Antibody Fv substitutions against a Eubacteriales glutaredoxin family protein

The binder covered a patch of a glutaredoxin family protein from Eubacteriales, made up of a short helix, the loop that follows it, and the neighbouring stretch around the cysteine pair. All structures and outcomes described here were computed, and none was measured in an experiment.

Target sequence: MNVILYTTHCPKCSVLEKKLNERNISFEERTDVNEMLNKGFDEVPVLDIDGKIMKFKEANAWVNEQ

Starting design: VH: QVQLQESGPGLVKPSETLSLTCTVSGGPLISDLYYLGWIRQPPGKGLEWIGSIDHSEITYYNPSLKSRVTISVDTSKNQFSLKMNSMTAADTAVYYCARLDVLYSSEIGRITSYYIAYWGQGTLVTVSS VL: QSALTQPPSVSGAPGQRVAISCTGSSAYIGADNDVHWYQQLPRTAPKLLIYGNSKRPSGVPDRFSGSQSGTSASLVITGLQPEDEADYFCQSSDRSLKRWVFGTGTKVTVL

Co-folded model of the target and the binder:
């Protein structure tokens, strides 16, 4: 399972970061705003699970089920 | 230094199509950090956004003009263009090309707004018989 | 109907303070939408003056300042000078629809 978190450490970002860590889910952090804009991510956090892109609401629901 | 320069005819007959080109120098034409746009100003009047195009060539148009407007990009010439059909006297204006930059907030974690970082010099287009 | 409304004109003597309002709906001015300002000197293209409500690009004197509160924004010129005689436009955008809107414009006259 390849997990990538796009984050600026904003409040919602920190919520997902905490939940991922609590569940011992390994993830790669991407913090480059230009990369985010290039991928069309107007807002973070964004979670990428094996190529499936999830905005905060969907990502939060996914991590809660883990 | 980024510069934008409009070129095209200064006179267009009623019902004909306006075609303008903007040449970009001092920077790349396409970037995920900004949009390219067209704005016009009738003599002695205010500014009206016509439309914009992003790095993926997706276009966004003023709803009042959308049926008549096409914006396109030519990366081989470092240019982008405006085509406006069915010109009337009401379309007489100075036409500006522009670069519209993104303002992003890391604290909020998103784009907060778009602003015009660079304007072309403007070209007067008169619609007259 | 313009989405952003400005007074048509304001005036002041050299050295005075003038303020230009820009008002709109919450779709265009609010906590999630910044206001930008442009100066247009006679017979020239507009130039960026203030962006992100209050930020000055390099080369813009600090006598120009901007602010935003509620559904209103303000451009303030202190120490008014003859070269400040120009048209001033506010601008915002609808982030979701990717639309740009300009204010109605304000002519500043230096007496």
């Amino acid at each position: 399972m390849n997990v990538i978190l796009y984050t600026t450490h904003c409040p919602k970002c920190s919520v997902l970061e905490k939940k991922l860590n609590e569940r011992n889910i390994s993830f790669e952090e991407r913090t480059d705003v230009n990369e985010m804009l290039n991928k069309g991510f107007d807002e973070v956090p964004v979670l990428d699970i094996d190529g499936k892109i999830m905005k905060f609401k969907e990502a939060n629901a996914w991590v809660n089920e883990q | 230094q980024v510069q934008l320069q409009e070129s095209g005819p200064g006179l267009v007959k009623p019902s004909e199509t306006l075609s303008l080109t903007c040449t970009v120098s001092g920077g790349p034409l396409i970037s995920d950090l900004y949009y390219l746009g067209w704005i016009r100003q009738p003599p002695g009047k205010g500014l009206e956004w016509i439309g914009s195009i992003d790095h993926s060539e997706i276009t966004y148009y003023n709803p009042s003009l959308k049926s008549r407007v096409t914006i396109s990009v030519d990366t081989s010439k470092n240019q982008f263009s405006l085509k406006m059909n069915s010109m009337t006297a009401a379309d007489t204006a100075v036409y500006y090309c522009a670069r519209l930059d993104v303002l992003y907030s890391s604290e909020i974690g998103r784009i907060t707004s778009y602003y015009i970082a660079y304007w072309g010099q403007g070209t007067l287009v008169t619609v007259s018989s | 109907q313009s989405a952003l409304t400005q007074p048509p004109s304001v005036s002041g003597a050299p050295g005075q303070r003038v303020a230009i309002s820009c008002t709109g709906s919450s779709a265009y001015i609010g906590a999630d939408n910044d206001v930008h300002w442009y100066q247009q000197l006679p017979r020239t293209a507009p130039k960026l003056l203030i962006y992100g409500n209050s930020k000055r690009p390099s080369g813009v004197p600090d006598r120009f300042s901007g602010s935003q509160s509620g559904t209103s924004a303000s451009l303030v010129i202190t120490g008014l000078q003859p070269e400040d005689e120009a048209d001033y436009f506010c601008q915002s955008s609808d982030r979701s629809l990717k639309r740009w809107v300009f204010g109605t414009g304000t002519k500043v006259t230096v007496l």

Numbering is sequential along each chain, and binder residues are marked VH or VL. In the starting design, CDR-H1 lay against the helix at target N34, L37 and N38. CDR-H3 reached from target V33 and L37 across to T8 and ran along the loop at D42, E43 and V44, while CDR-L3 met target D42. Each candidate was made from the best design so far and compared with it.

1. The first candidate combined VH V102I and VH G109D, both in CDR-H3. VH V102 had no steady contact with the target, whereas VH G109 formed a backbone-to-backbone hydrogen bond with target V44. The result was a large predicted loss, and the pair was dropped. No reliable binding mode emerged. An aspartate may have crowded a spot where the two main chains met, although its effect could not be separated from that of the isoleucine.

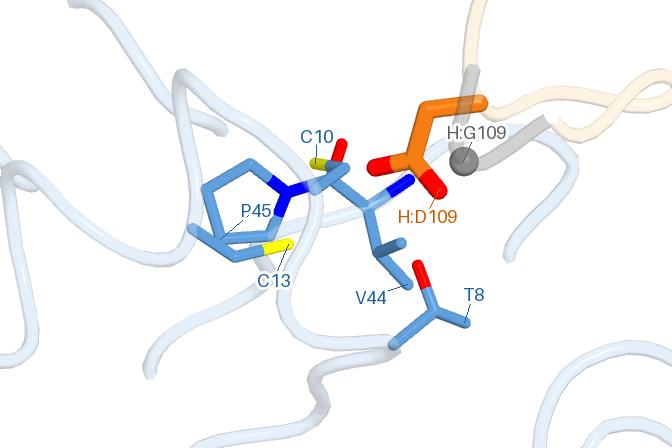
VH G109D overlaid on the earlier design's pose near target T8, C10 and V44, with the old side chain gray, the new one orange and target residues blue. The close-ups each come from a single predicted structure, whose polar contacts are dashed; the discussion ignores those that don't recur across predictions.

2. VH D32E was paired with VH S106G. The CDR-H1 aspartate had rested against target L37 and N38, hydrogen bonding to the N38 backbone, and the CDR-H3 serine had touched target T8 and bonded to it through the main chain. This candidate underperformed in silico and was set aside. Its position on the target was uncertain. Glutamate may have reached too far, or glycine may have loosened the loop.

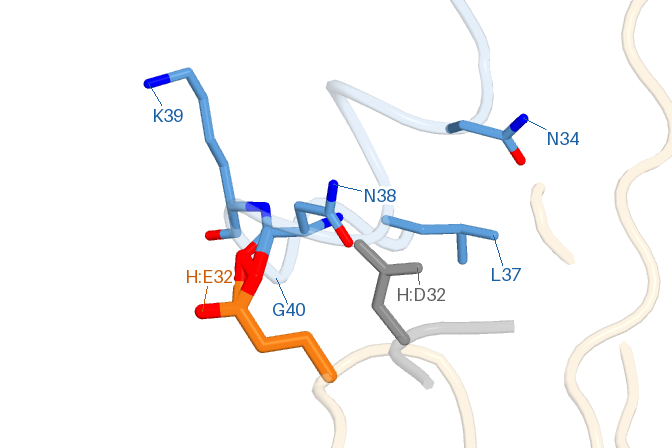
VH D32E beside target N34, L37 and N38.

3. VH D32L and VH I111P altered the residue bonded to the target N38 backbone and a CDR-H3 isoleucine that lay against target L37 and D42, pairing its main chain with that of D42. Together they were predicted to be deleterious and were not kept. The complex could not be modelled with confidence. Leucine has no polar side-chain atoms and proline has no backbone NH, so either could have cost a hydrogen bond.

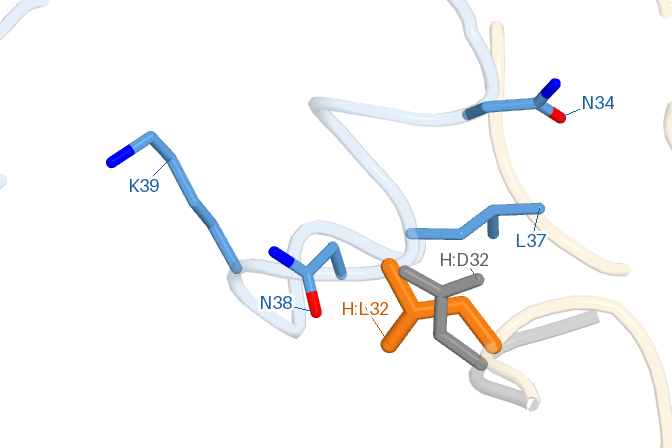
VH D32L overlaid on the earlier design's pose, near target L37 and N38.

4. VL K98S replaced the CDR-L3 lysine that formed a salt bridge with target D42. This single substitution gave a predicted loss, so the lysine stayed. The candidate had no dependable placement on the target. Serine is short and uncharged, and the likely cost was leaving the acidic D42 side chain without its positive partner.

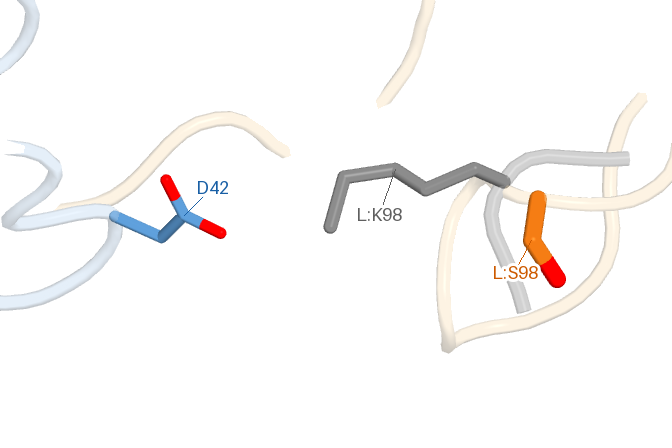
VL K98S and target D42, overlaid on the earlier design's pose.

5. VH E107R was combined with VH I111P. The CDR-H3 glutamate had only grazed target C10 and P11, while the isoleucine sat against target L37 and D42. The candidate underperformed by a wide margin in silico and was discarded. How it would sit was unresolved. Proline may again have disturbed the main-chain pairing with D42, but the charge reversal could also have contributed.

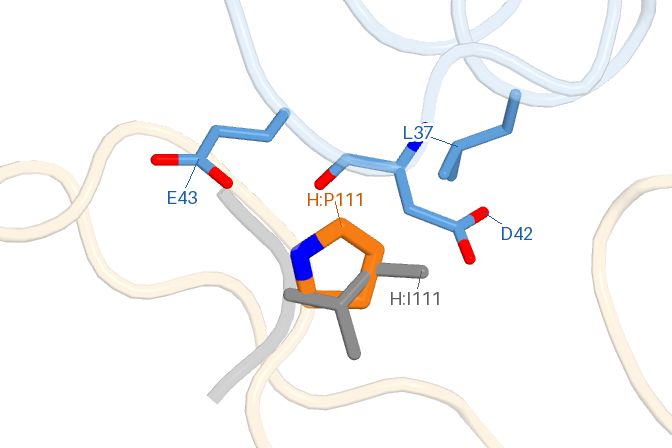
VH I111P overlaid on the earlier design's pose, beside target L37, D42 and E43.

6. VH D32N came with VL W100S. The aspartate had contacted target L37 and N38, with a hydrogen bond to the N38 backbone, and the CDR-L3 tryptophan had no lasting target contact. A large predicted gain made this the best design so far, and both substitutions were carried forward. VH N32 kept the packing and hydrogen bonded to the backbones of target L37 and N38, as well as to the N38 side chain. VL S100 made no steady contact either. Asparagine is about the size of aspartate but can donate hydrogen bonds, which plausibly suited the exposed carbonyls at the end of the helix. Neither substitution was tried alone, so an indirect benefit from removing the tryptophan remained possible.

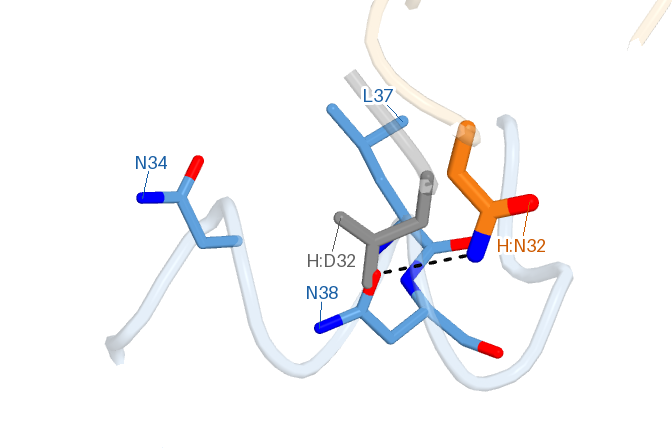
VH D32N with target N34, L37 and N38.

7. VH G109A and VH I111A put alanine at the CDR-H3 positions whose main chains bonded to target V44 and D42, respectively. The pair was predicted to be strongly deleterious and went no further. No trustworthy complex was obtained. Alanine can still make backbone hydrogen bonds, so the trouble may have been an added methyl in tight quarters, reduced packing against target L37, or both.

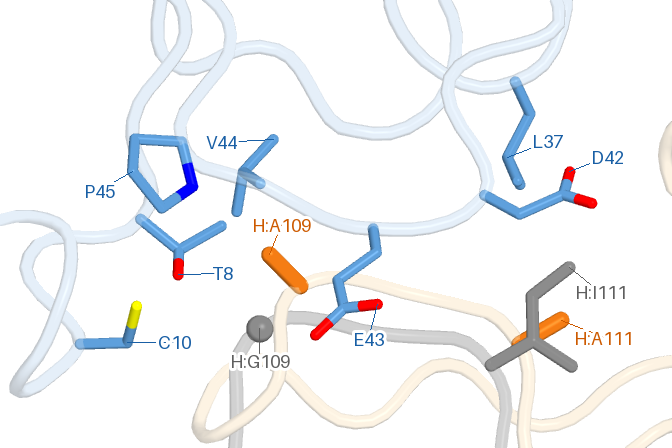
VH G109A and VH I111A overlaid on the earlier design's pose, near target L37, D42 and V44.

8. VH L33R was joined by VH G109S. In the best design so far, the CDR-H1 leucine leaned on target L37, having touched N34 at the start, and the glycine bonded to the target V44 backbone. A large predicted loss followed, and neither was retained. The binding mode was ill defined. A charge next to the nonpolar L37 and a side chain in place of glycine were both plausible causes.

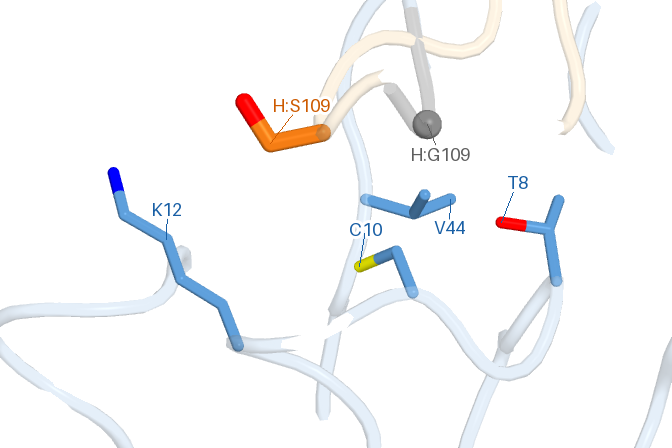
VH G109S near target T8, C10, K12 and V44.

9. VH L33R and VH Y104D changed the leucine that touched target L37 and a CDR-H3 tyrosine that covered target V33 and L37. In silico, this candidate fell far short of the best design so far, which was kept. It found no convincing fit. Both substitutions brought charged groups to a hydrophobic patch, where shedding their water would probably have been costly.

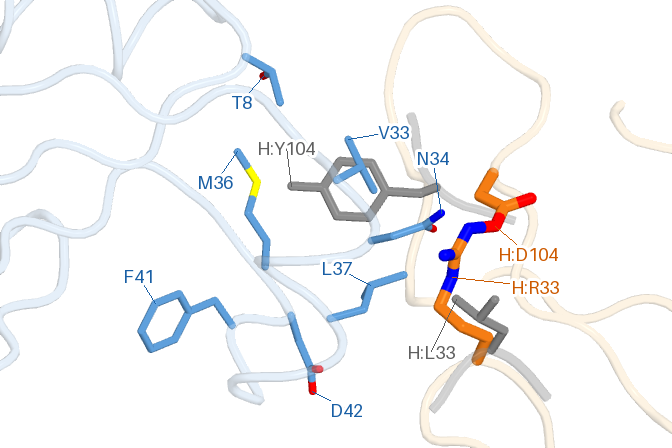
VH Y104D and VH L33R overlaid on the earlier design's pose, around target V33, N34 and L37.

10. VH I111S was tried alone, replacing the isoleucine that met target L37 and D42. It was predicted to be highly deleterious and was rejected. The model could not place the binder reliably. Because serine retains the backbone groups needed to pair with D42, the result suggested that the isoleucine side chain itself mattered, probably by burying L37 and steadying the loop.

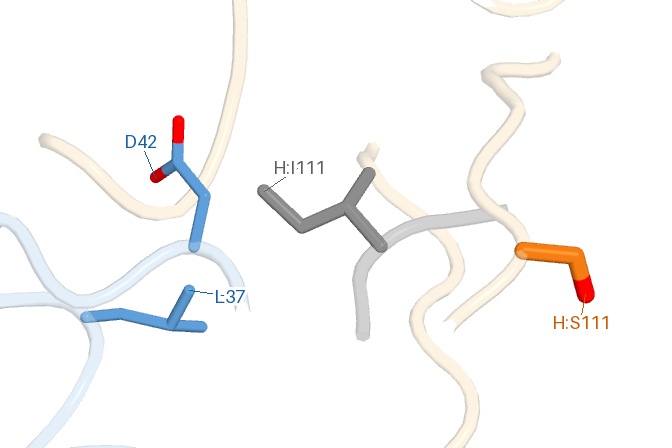
VH I111S overlaid on the earlier design's pose, with target L37 and D42.

11. VH L33V shortened the CDR-H1 side chain that rested on target L37. The substitution was predicted to be neutral, and the best design so far stood. The valine only brushed target N34 and L37. Since that lighter contact carried no evident penalty, the leucine had probably been contributing little.

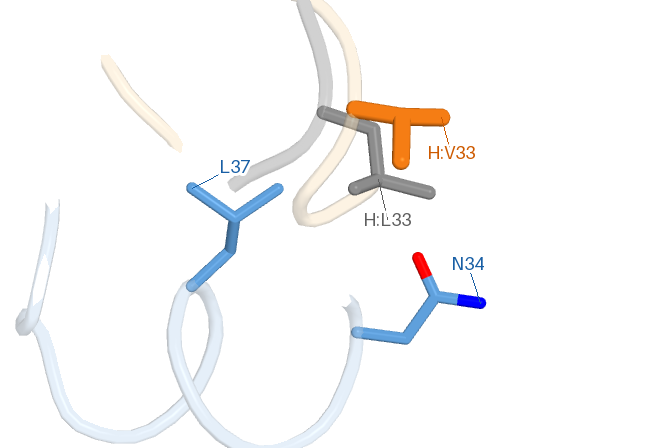
VH L33V next to target N34 and L37.

12. VH Y104L was combined with VH G109T, changing the ring that lay over target V33 and L37 and the glycine paired with target V44. The outcome was a large predicted loss, and both original residues stayed. The new contacts could not be established with confidence. Leucine may have covered the patch less well than a flat ring, but the branched threonine could equally have disrupted the backbone pairing.

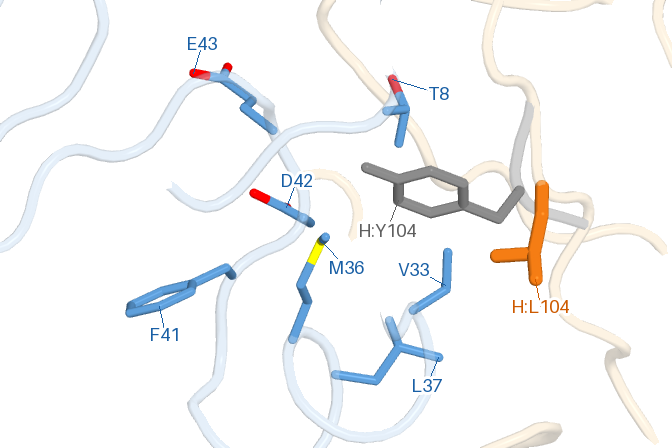
VH Y104L among target V33, M36, L37 and F41.

13. VH L33T placed a small polar side chain where leucine had touched target L37. The candidate performed about as well in silico as the best design so far and did not replace it. Like valine, threonine made only glancing contact with target N34 and L37. The position appeared to tolerate a short side chain with or without a hydroxyl.

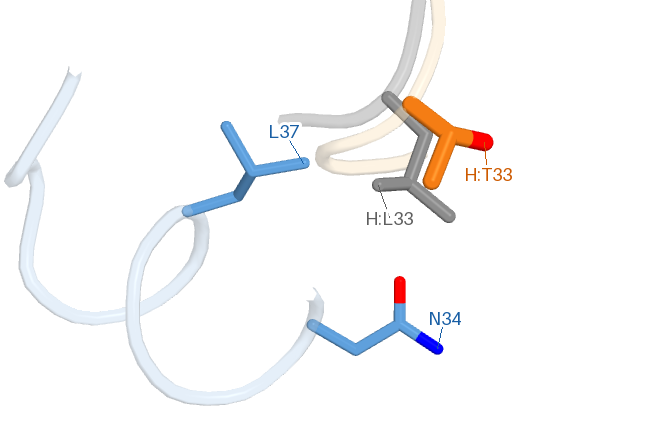
VH L33T next to target N34 and L37.

14. VH G109Y alone put an aromatic ring on the residue that bonded to the target V44 backbone. It underperformed heavily in silico and was abandoned. The binder adopted a different pose, in which the tyrosine only skimmed target H9 and the bond to V44 was gone. The original arrangement probably had no room for the ring, consistent with the losses in every other candidate that replaced this glycine.

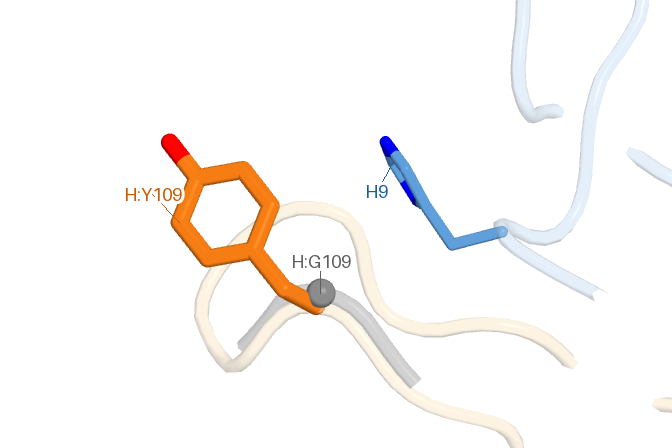
VH G109Y near target H9, with the old binder laid onto the new pose.

15. VH G109M and VH I111M introduced methionine at the glycine bonded to target V44 and the isoleucine lying against target L37 and D42. The predicted loss was large, and the pair was not taken forward. No credible arrangement of the complex was found. Methionine preserved the nonpolar character of VH I111, but the loss of branching there or the bulk replacing glycine may have spoiled the fit.

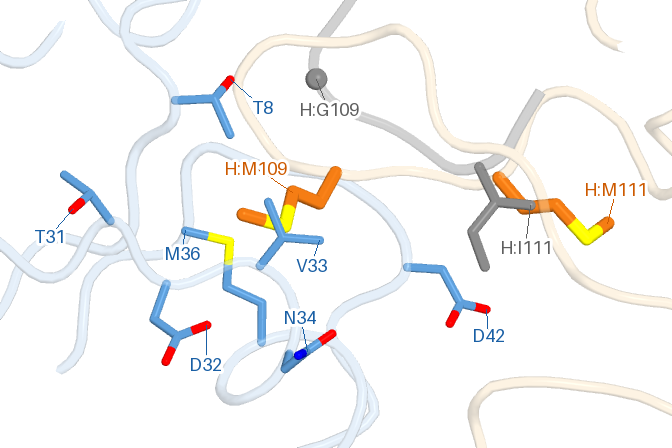
VH G109M and VH I111M overlaid on the earlier design's pose, near target T8, V33, M36 and D42.

16. VH L33F exchanged the leucine on target L37 for an aromatic residue. The candidate outperformed the best design so far in silico and took its place. The phenylalanine packed against target N34, L37 and N38, and VH V102 now reached L37 as well. VH N32 gave up its packing and side-chain hydrogen bond with N38 but kept its bonds to the target backbone. The ring likely helped by spanning a face of the helix that leucine, valine and threonine had covered only in part.

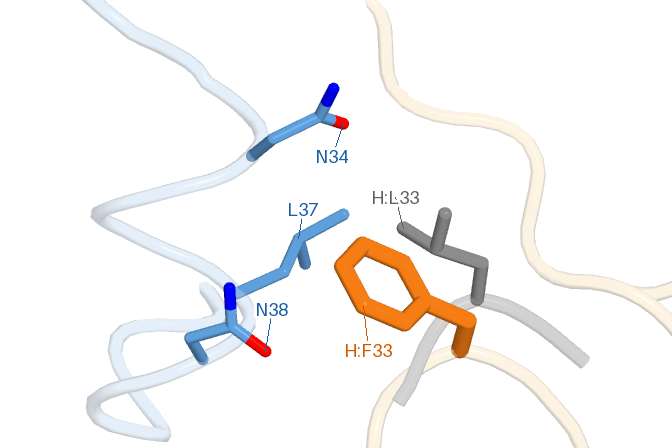
VH L33F with target N34, L37 and N38.

17. VH F33R was paired with VH R110M. The phenylalanine had covered target N34, L37 and N38, and the CDR-H3 arginine had lain against target E43. The combination was predicted to be severely deleterious and was not adopted. VH R33 hydrogen bonded to target N34 and still touched L37, and VH M110 still packed against E43, but VH V102 lost its contact with L37. Poorer coverage of the helix or the removal of a positive charge beside the acidic loop could have been responsible.

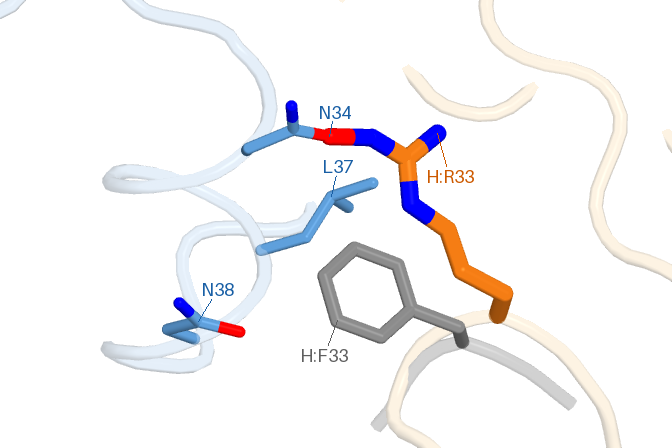
VH F33R with target N34, L37 and N38.

The best design overall was candidate 16, carrying VH D32N, VH L33F and VL W100S. It represented a large predicted gain over the starting design, and its interface was modelled with confidence.

Final design: VH: QVQLQESGPGLVKPSETLSLTCTVSGGPLISNFYYLGWIRQPPGKGLEWIGSIDHSEITYYNPSLKSRVTISVDTSKNQFSLKMNSMTAADTAVYYCARLDVLYSSEIGRITSYYIAYWGQGTLVTVSS VL: QSALTQPPSVSGAPGQRVAISCTGSSAYIGADNDVHWYQQLPRTAPKLLIYGNSKRPSGVPDRFSGSQSGTSASLVITGLQPEDEADYFCQSSDRSLKRSVFGTGTKVTVL

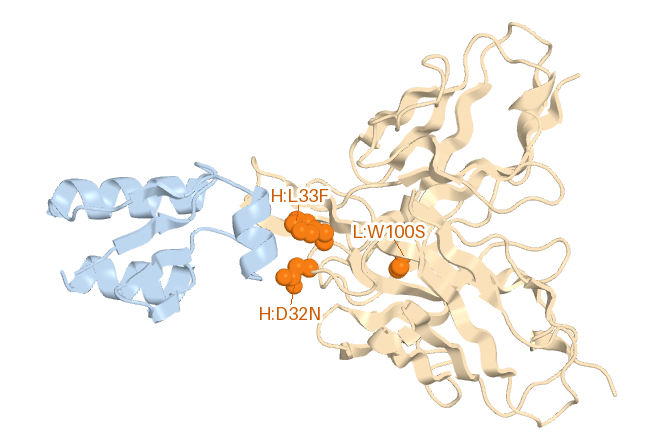
The whole final complex, with the target pale blue, the binder pale orange and the side chains that differ from the start shown as orange spheres.

The predictions favored surrounding target L37 with nonpolar and aromatic side chains: VH F33, V102, Y104 and I111. At VH position 33, phenylalanine did best, and leucine, valine and threonine were about equivalent. At VH position 32, they favored asparagine, a short hydrogen-bond donor facing the backbone of target L37 and N38, although it was only assessed together with VL W100S.

They also favored leaving the main-chain hydrogen bonds of CDR-H3 intact, from VH S106 to target T8, VH G109 to target V44 and VH I111 to target D42. Glycine at VH 109 and isoleucine at VH 111 were the clearest preferences, since every candidate that replaced either fared worse, including a single substitution at each. Near the acidic loop, the predictions supported keeping VL K98, which had paired with target D42 in the starting design, and less firmly VH R110 beside target E43. The changes to avoid were a side chain at VH 109, a small polar residue or proline at VH 111 and, on the evidence of paired substitutions only, charged groups against target V33 and L37.